Mutating a minibinder against a PhoH-like protein

The target was a PhoH-like protein from Bacillota.

Target sequence: MQTIVIEFDSLDQMTQIFGPFDSNIKLIEKTLPVTITGQGDRVKVTGEEGAAQKAAQVLETLKKMRDNHEIVNENVVSQAIDLVDDGAADEAVMVMKDVITLTNKGKPVKCKTIGQRNYINAIKDHAVTICIGPAGTGKTYLAIAMAVDALKREEISRIILTRPAVEAGEHLGFLPGDLQSKVDPYLRPLYDALFEMLGEESFNRNLERGIIEVAPLAYMRGRTLNNSFVILDEAQNASLEQMFMVLTRLGEGSKIIVTGDVTQVDLMDRASGLERSAMILKDVDGIAISRLSNRDVVRHKLVRDIIKAFENYREKEDIKQRRKTDDTEHRRRSSHSRRIGLQKNHS

Starting binder: MSEEDKYSIYRKLEEKLEEIAKKYGLSRMEHLYLMYWFFAILVAKGITEEDLDALSEGEDNEEVERLIEEALEEAVEEILRYRRRR

Backbone model:
Amino acid sequence: MQTIVIEFDSLDQMTQIFGPFDSNIKLIEKTLPVTITGQGDRVKVTGEEGAAQKAAQVLETLKKMRDNHEIVNENVVSQAIDLVDDGAADEAVMVMKDVITLTNKGKPVKCKTIGQRNYINAIKDHAVTICIGPAGTGKTYLAIAMAVDALKREEISRIILTRPAVEAGEHLGFLPGDLQSKVDPYLRPLYDALFEMLGEESFNRNLERGIIEVAPLAYMRGRTLNNSFVILDEAQNASLEQMFMVLTRLGEGSKIIVTGDVTQVDLMDRASGLERSAMILKDVDGIAISRLSNRDVVRHKLVRDIIKAFENYREKEDIKQRRKTDDTEHRRRSSHSRRIGLQKNHS
Amino acid sequence: MSEEDKYSIYRKLEEKLEEIAKKYGLSRMEHLYLMYWFFAILVAKGITEEDLDALSEGEDNEEVERLIEEALEEAVEEILRYRRRR
Repeated sequence: MQTIVIEFDSLDQMTQIFGPFDSNIKLIEKTLPVTITGQGDRVKVTGEEGAAQKAAQVLETLKKMRDNHEIVNENVVSQAIDLVDDGAADEAVMVMKDVITLTNKGKPVKCKTIGQRNYINAIKDHAVTICIGPAGTGKTYLAIAMAVDALKREEISRIILTRPAVEAGEHLGFLPGDLQSKVDPYLRPLYDALFEMLGEESFNRNLERGIIEVAPLAYMRGRTLNNSFVILDEAQNASLEQMFMVLTRLGEGSKIIVTGDVTQVDLMDRASGLERSAMILKDVDGIAISRLSNRDVVRHKLVRDIIKAFENYREKEDIKQRRKTDDTEHRRRSSHSRRIGLQKNHS
Repeated sequence: MSEEDKYSIYRKLEEKLEEIAKKYGLSRMEHLYLMYWFFAILVAKGITEEDLDALSEGEDNEEVERLIEEALEEAVEEILRYRRRR
């Protein structure tokens, strides 16, 4: 058991961090096995050494957020806990404060994981970034946010969003009547993200003026893409030749962001053009390879709780199976040895 | 854009799709659906990028050209069906 003392600058600061009816503190105590008690402007965290240290780091993060006049609510507390659990305590405030752009309604678009922040920094620092990660990691959404920010700052004059068109038609069961159902979900996430950030009116205006271009990958052939933020989405569906084609379209003042997901494809025997390109380009200056994982999947709190509950159930079942297996093997081994000694079977 | 790009089959197809979008008064989103539906139908018909690249280099291939025209017709039918449902 360890006790860590944290001093706050004032009782007012402490009250704001504790939340209504101490809800923020209760969330920390519920999520980390610690007891948190306050006396005056001091807070004592008591628990096992690892848990007490993590809870103290969460509280220090929240204190720094309040020092910067940020509202500390349940979402902020949950984010701080997640970042500390991921070992990102030193960078937690920067991750939580770093605003990429504002949505049309004025809400900030922020990184929620250290992996996402590293990805965003790679985009800032390189002409080409290849981001590989599973669905729900925000790889395309964050790339679009970066593109919109760059457009607003007049660092670029055009956003180009492109996808391979090919995979909607590669299924043998593809029928003309199913075209809308297969292509619409393919396009909808792109324009939904742009609608969120620009609003429908601004998006449509920019699309009509050519400031935003959404086009199949094939349309990039023979062009040089200057002063553009180019996003190639669903790149797991691009061949190596297509990857070479689009990456060689890079012009002055431009960035190319390639996003794709190789984890949903069980093609371990065949590397996609995306993965092969990443291996070929890993040591090229000006090109960054960014990998996001399941740790970077941002989910609703209830969804996380549901997943944890099912994982705990499976873990309990695995432990029961191991006990049954161990008990059976122990009895078999004892019975075998006692009966006649071990016959050595060297085959 | 280089002179080679001017004669690319990809540029020719892009121009045809623009003409269709103008002819039927398609919104930019409808134009996007037309473009992606057309290329999806090409793939379903077995047309490869090698086939298209060969046409760009001036090689004649009547079967590929026929399938391209069929894909254009099918994509137009799909976009018109889509508009009627809205």

All structures and binding effects here were computed, so experiments might show otherwise.

Trial 1 mutant: p.Arg11Lys, p.Leu32Ala and p.Glu49Arg; predicted classification: affinity-reducing. In the parent (the best design so far), binder Leu32 lay against target Val214, while binder Glu49 formed a salt bridge with target Arg221 and a hydrogen bond with target Gln242. The mutant could not be placed reliably. Repulsion between arginines was a plausible cause, though not an isolated one.

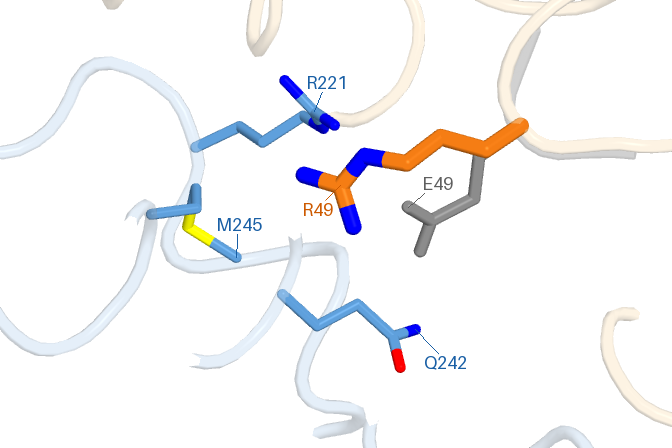
p.Glu49Arg overlaid on the parent's pose, with the old side chain gray, the new one orange, and target Arg221, Gln242 and Met245 blue. These views use one predicted model apiece and draw its polar contacts as dashes; the text counts only contacts that most of the models share.

In trial 2, combining p.Tyr10Trp, p.Tyr36Phe and p.Trp37Tyr improved predicted binding. Binder Trp10 stayed against target Ala218 and Arg221, Phe36 against target Ala165, Leu187, Ala215 and Pro216, and Tyr37 against target Leu179, Gln180 and Val183. The old tyrosines' hydrogen bonds disappeared, suggesting that ring fit mattered more on this largely nonpolar surface. All three mutations were kept.

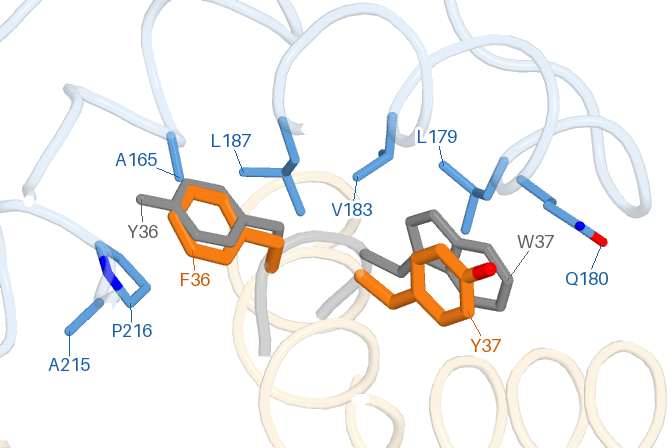
p.Tyr36Phe and p.Trp37Tyr with target Ala165, Leu179, Gln180, Val183, Leu187, Ala215 and Pro216.

Predicted affinity class for p.Ile41Val, trial 3: unaltered. The shorter side chain no longer reached target Leu179, but binder Tyr33 and Ile79 now did, perhaps compensating. The parent was retained.

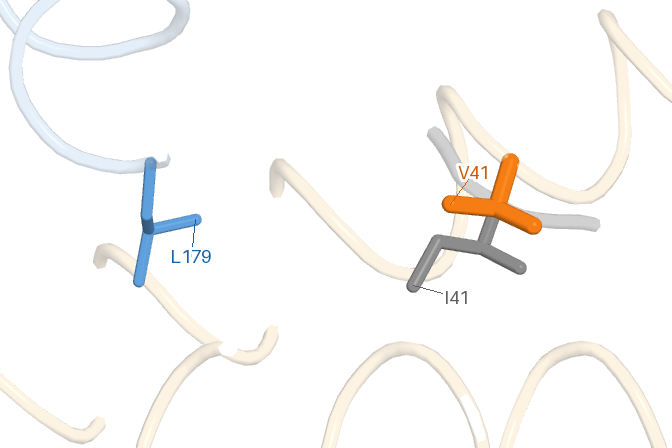
p.Ile41Val with target Leu179.

With p.Trp10Phe, p.Tyr33Ser and p.Val43Ile included, the trial 4 binder was expected to track the parent closely. Phe10 kept the same partners, and Ile43 traded target Gly169 for Ala165. Ser33 gave up hydrogen bonds to target Asp184 and Tyr191, possibly offset by binder Tyr37 bonding to Asp184. None was carried forward.

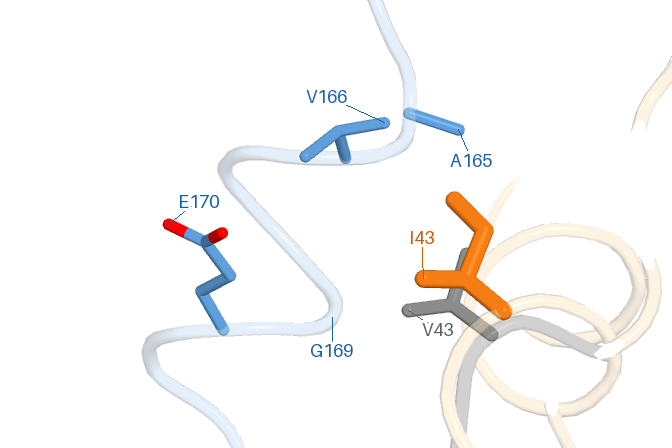
p.Val43Ile with target Ala165, Val166, Gly169 and Glu170.

The p.Leu32Asn variant of trial 5, built from the parent, was modelled as the stronger binder. Asparagine, close to leucine in size, preserved this helix 3 contact with target Val214 and added hydrogen bonds to that residue's backbone and to target Tyr191. Its amide probably satisfied polar groups that leucine could not. It became the parent.

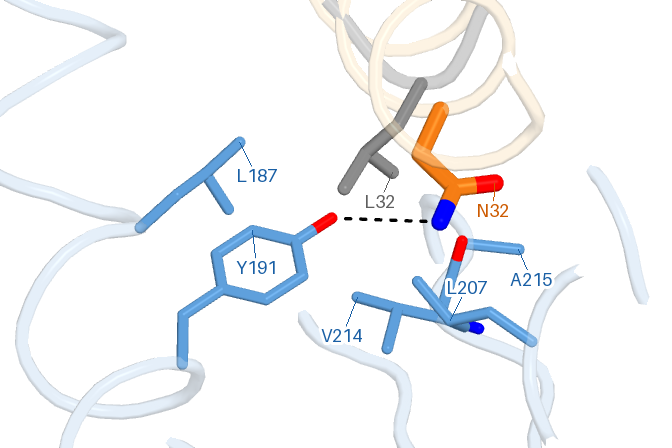
p.Leu32Asn with target Leu187, Tyr191, Leu207, Val214 and Ala215.

Trial 6 mutant: p.Leu13His and p.Tyr33Leu; predicted classification: affinity-enhancing. His13 only grazed target Tyr219. Leu33 kept target Asp184 but let go of Leu187 and Tyr191, while binder Phe36 reached target Val183. The smaller residue may have let helix 3 settle, although the contacts gave no clear explanation. Both were kept.

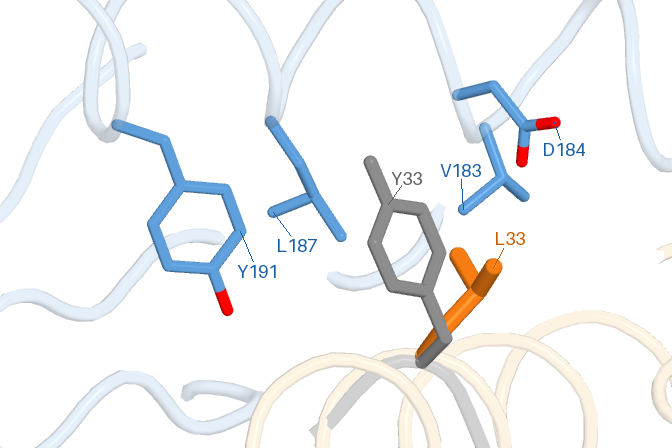
p.Tyr33Leu with target Val183, Asp184, Leu187 and Tyr191.

In trial 7, p.Val43Asp with p.Arg81Ser had essentially no effect on computed binding. Asp43 rested on target Val166 as valine had. Ser81 gained a hydrogen bond to target Gln180, but binder Phe36 lost some packing, perhaps cancelling the benefit. The parent stood.

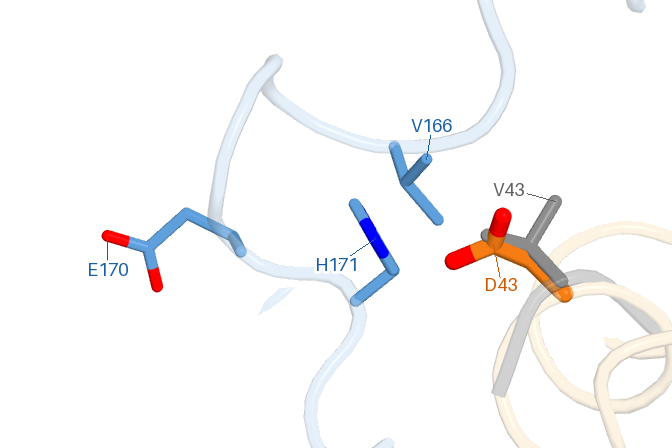
p.Val43Asp with target Val166, Glu170 and His171.

Predicted affinity class for p.Tyr7Gln, p.Ala44Gly and p.Glu78Asp, trial 8: severely compromised. Each residue shrank: Gln7 lost target Arg221, Gly44 largely withdrew from target Leu172 and Phe174, and Asp78 hardly reached target Leu179 and lost the hydrogen bond to Gln180. Glycine may also have loosened helix 3. The set was discarded.

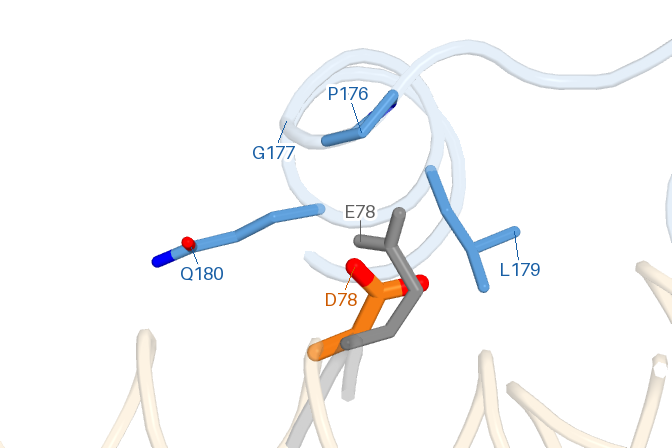
p.Glu78Asp with target Pro176, Gly177, Leu179 and Gln180.

Carrying p.Arg85Ala, the trial 9 binder was predicted to stay about level with the parent. A hydrogen bond from the end of helix 5 to target Gln180 vanished. Either it was worth little, or a new salt bridge between binder Glu3 and target Arg249 made up for it. Arg85 stayed.

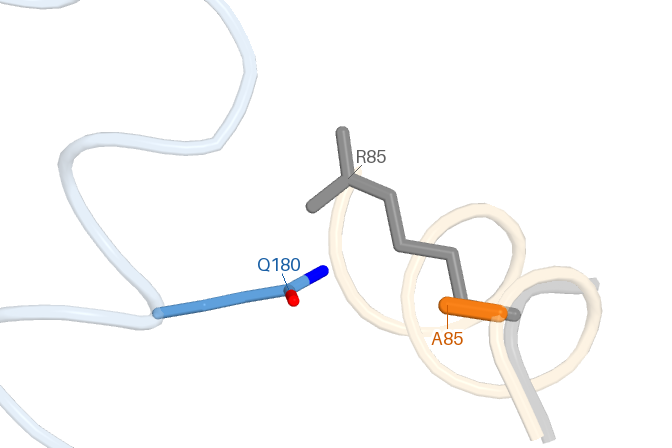
p.Arg85Ala with target Gln180.

The p.Glu14Tyr variant of trial 10 was computed to be a weaker binder than its parent and was dropped. This helix 2 position still touched target Tyr219 and even gained a hydrogen bond to the backbone of target Ala218. However, binder Phe36 lost target Val183, hinting that the bulky ring disturbed the fit elsewhere.

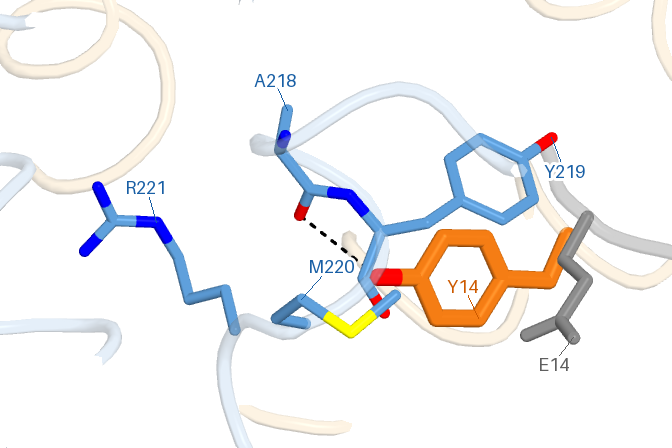
p.Glu14Tyr with target Ala218, Tyr219, Met220 and Arg221.

Trial 11 mutant: p.Phe39Trp and p.Tyr82Ile; predicted classification: affinity-neutral. Trp39 reached target Ala165 at the expense of Pro216 and Tyr219, while Ile82 settled against target Gln180. The larger ring apparently shifted the packing without improving it. Neither was adopted.

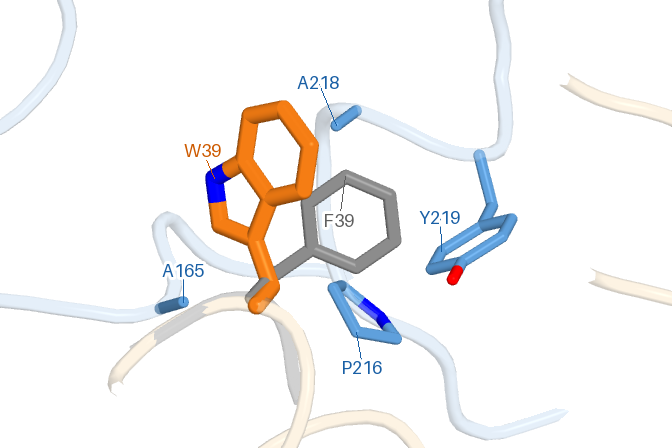
p.Phe39Trp with target Ala165, Pro216, Ala218 and Tyr219.

In trial 12, p.Glu14Leu, p.Phe39Val and p.Val43Lys together improved modelled binding. Leu14 offered the ring of target Tyr219 a nonpolar neighbour in place of a charged one. Val39 kept phenylalanine's partners and added target Ala165, whereas Lys43 only skimmed target Val166. Better hydrophobic fit was a reasonable guess, and all three entered the parent.

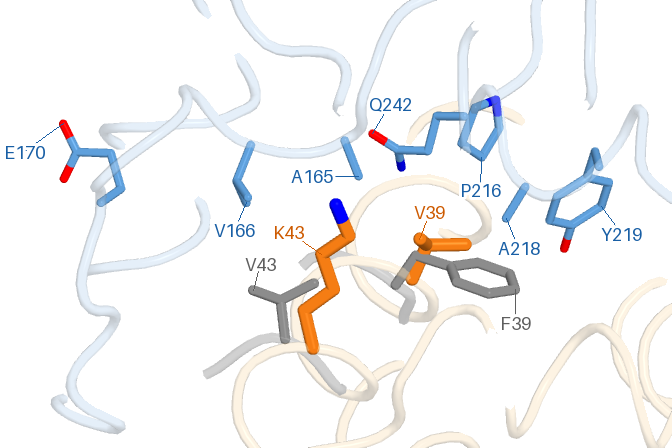
p.Phe39Val and p.Val43Lys with target Ala165, Val166, Pro216, Ala218 and Tyr219.

Predicted affinity class for p.Leu17Phe, p.Leu33Tyr and p.Glu49Gly, trial 13: compromised. Phe17 leaned on target Tyr219 and Tyr33 covered more of the target than leucine had, but Gly49 forfeited the salt bridge to target Arg221 and the hydrogen bond to Gln242. That loss, or the renewed bulk at binder position 33, may have outweighed the extra packing. The parent remained.

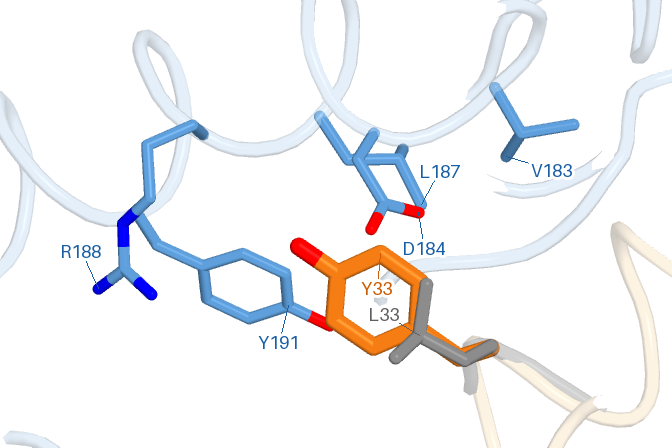
p.Leu33Tyr with target Val183, Asp184, Leu187, Arg188 and Tyr191.

With p.Leu34Phe included, the trial 14 binder was expected to outbind the parent, and it was carried forward. Neither residue made lasting contact with the target, so the interface did not explain the gain. Phenylalanine might have braced helix 3 within the binder.

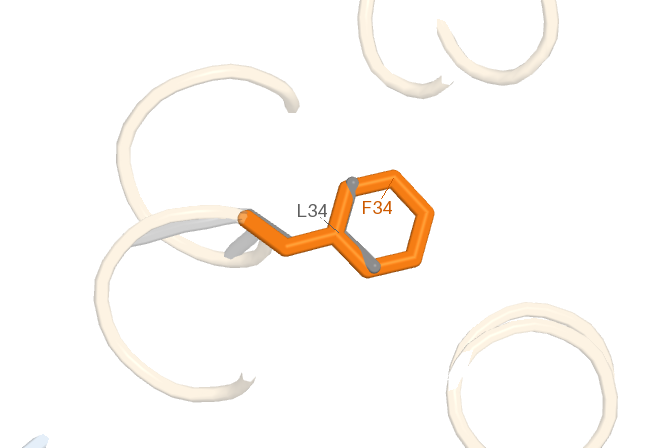
p.Leu34Phe, with no target residue near enough to draw.

Built from that parent, the trial 15 variant with p.Met35Tyr, p.Glu49Gln and p.Asp53Trp was predicted to be much the weaker binder, with no dependable bound structure. Met35 had nestled against target Ala215, Pro216 and Tyr219, and both acids had paired with target Arg221. Crowding, lost charge pairing or both could have been responsible. Nothing was kept.

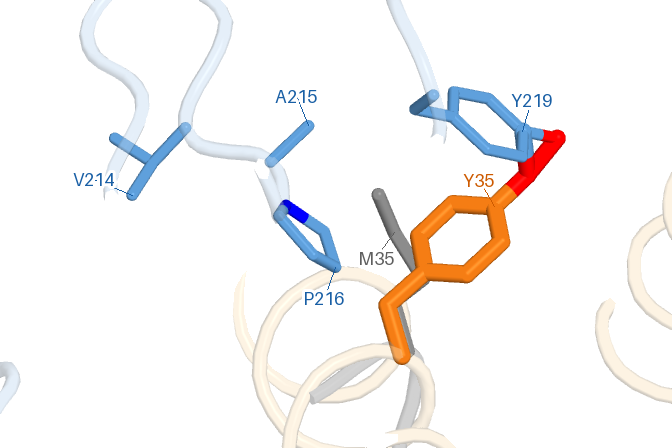
p.Met35Tyr with target Val214, Ala215, Pro216 and Tyr219.

In trial 16, p.Asp5Glu, p.Leu17Tyr and p.Leu52Glu greatly weakened predicted binding and were rejected. Tyr17 met target Tyr219, but Glu5 found no stable partner and Glu52 lost leucine's contact with target Arg221. Binder Trp10 and Arg11 also lost their hydrogen bonds to the target backbone. Placing an acid near an arginine did not guarantee a salt bridge.

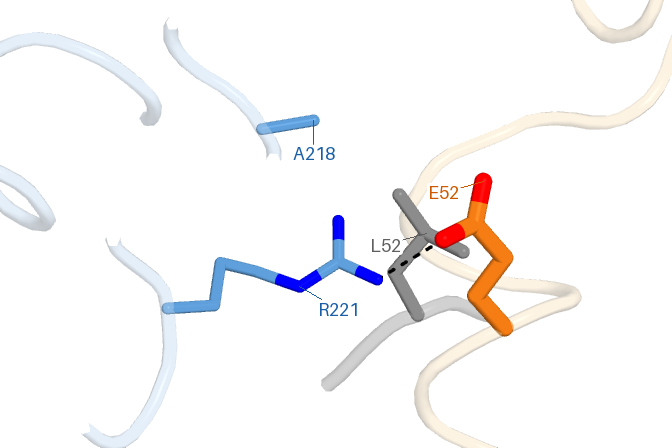
p.Leu52Glu with target Ala218 and Arg221.

The best design came from trial 14 and also carried the mutations of trials 2, 5, 6 and 12. Its predicted binding was far better than the starting binder's.

Final binder: MSEEDKYSIWRKHLEKLEEIAKKYGLSRMEHNLFMFYFVAILKAKGITEEDLDALSEGEDNEEVERLIEEALEEAVEEILRYRRRR

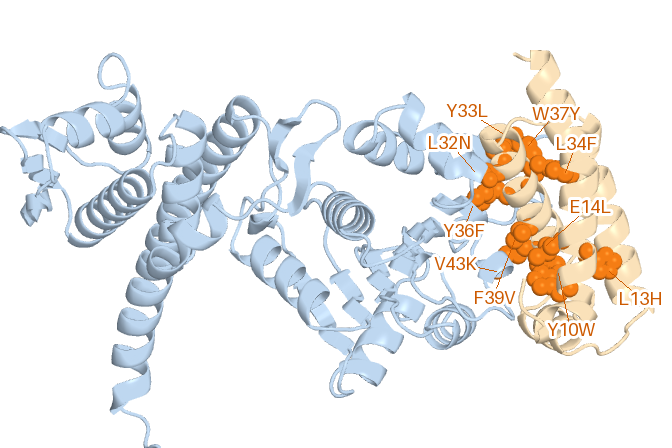
The final complex, with the target pale blue, the binder pale orange and side chains that differ from the start as orange spheres.

Overall, the predictions favored a mostly hydrophobic face on binder helix 3: Met35, Phe36 and Val39 around target Pro216, Leu33 beside target Leu187, and aromatic Tyr37 on target Leu179 and Val183. Single mutations supported an amide at binder position 32, bonding to target Tyr191, and phenylalanine at position 34, outside the interface. Along target Ala218 to Arg221, the favored binder presented aromatic Trp10, hydrogen-bonding Arg11, aliphatic Leu14 and Leu52, and acidic Glu49 and Asp53. Binder positions 41, 43 and 85 tolerated the changes tried.

The predictions disfavored tyrosine at binder position 14. They also went against sets that removed the acids facing target Arg221, put tyrosine at binder position 35 or an aromatic ring at 17, charged position 52, or trimmed positions 7, 44 and 78, although none of those mutations was tested alone.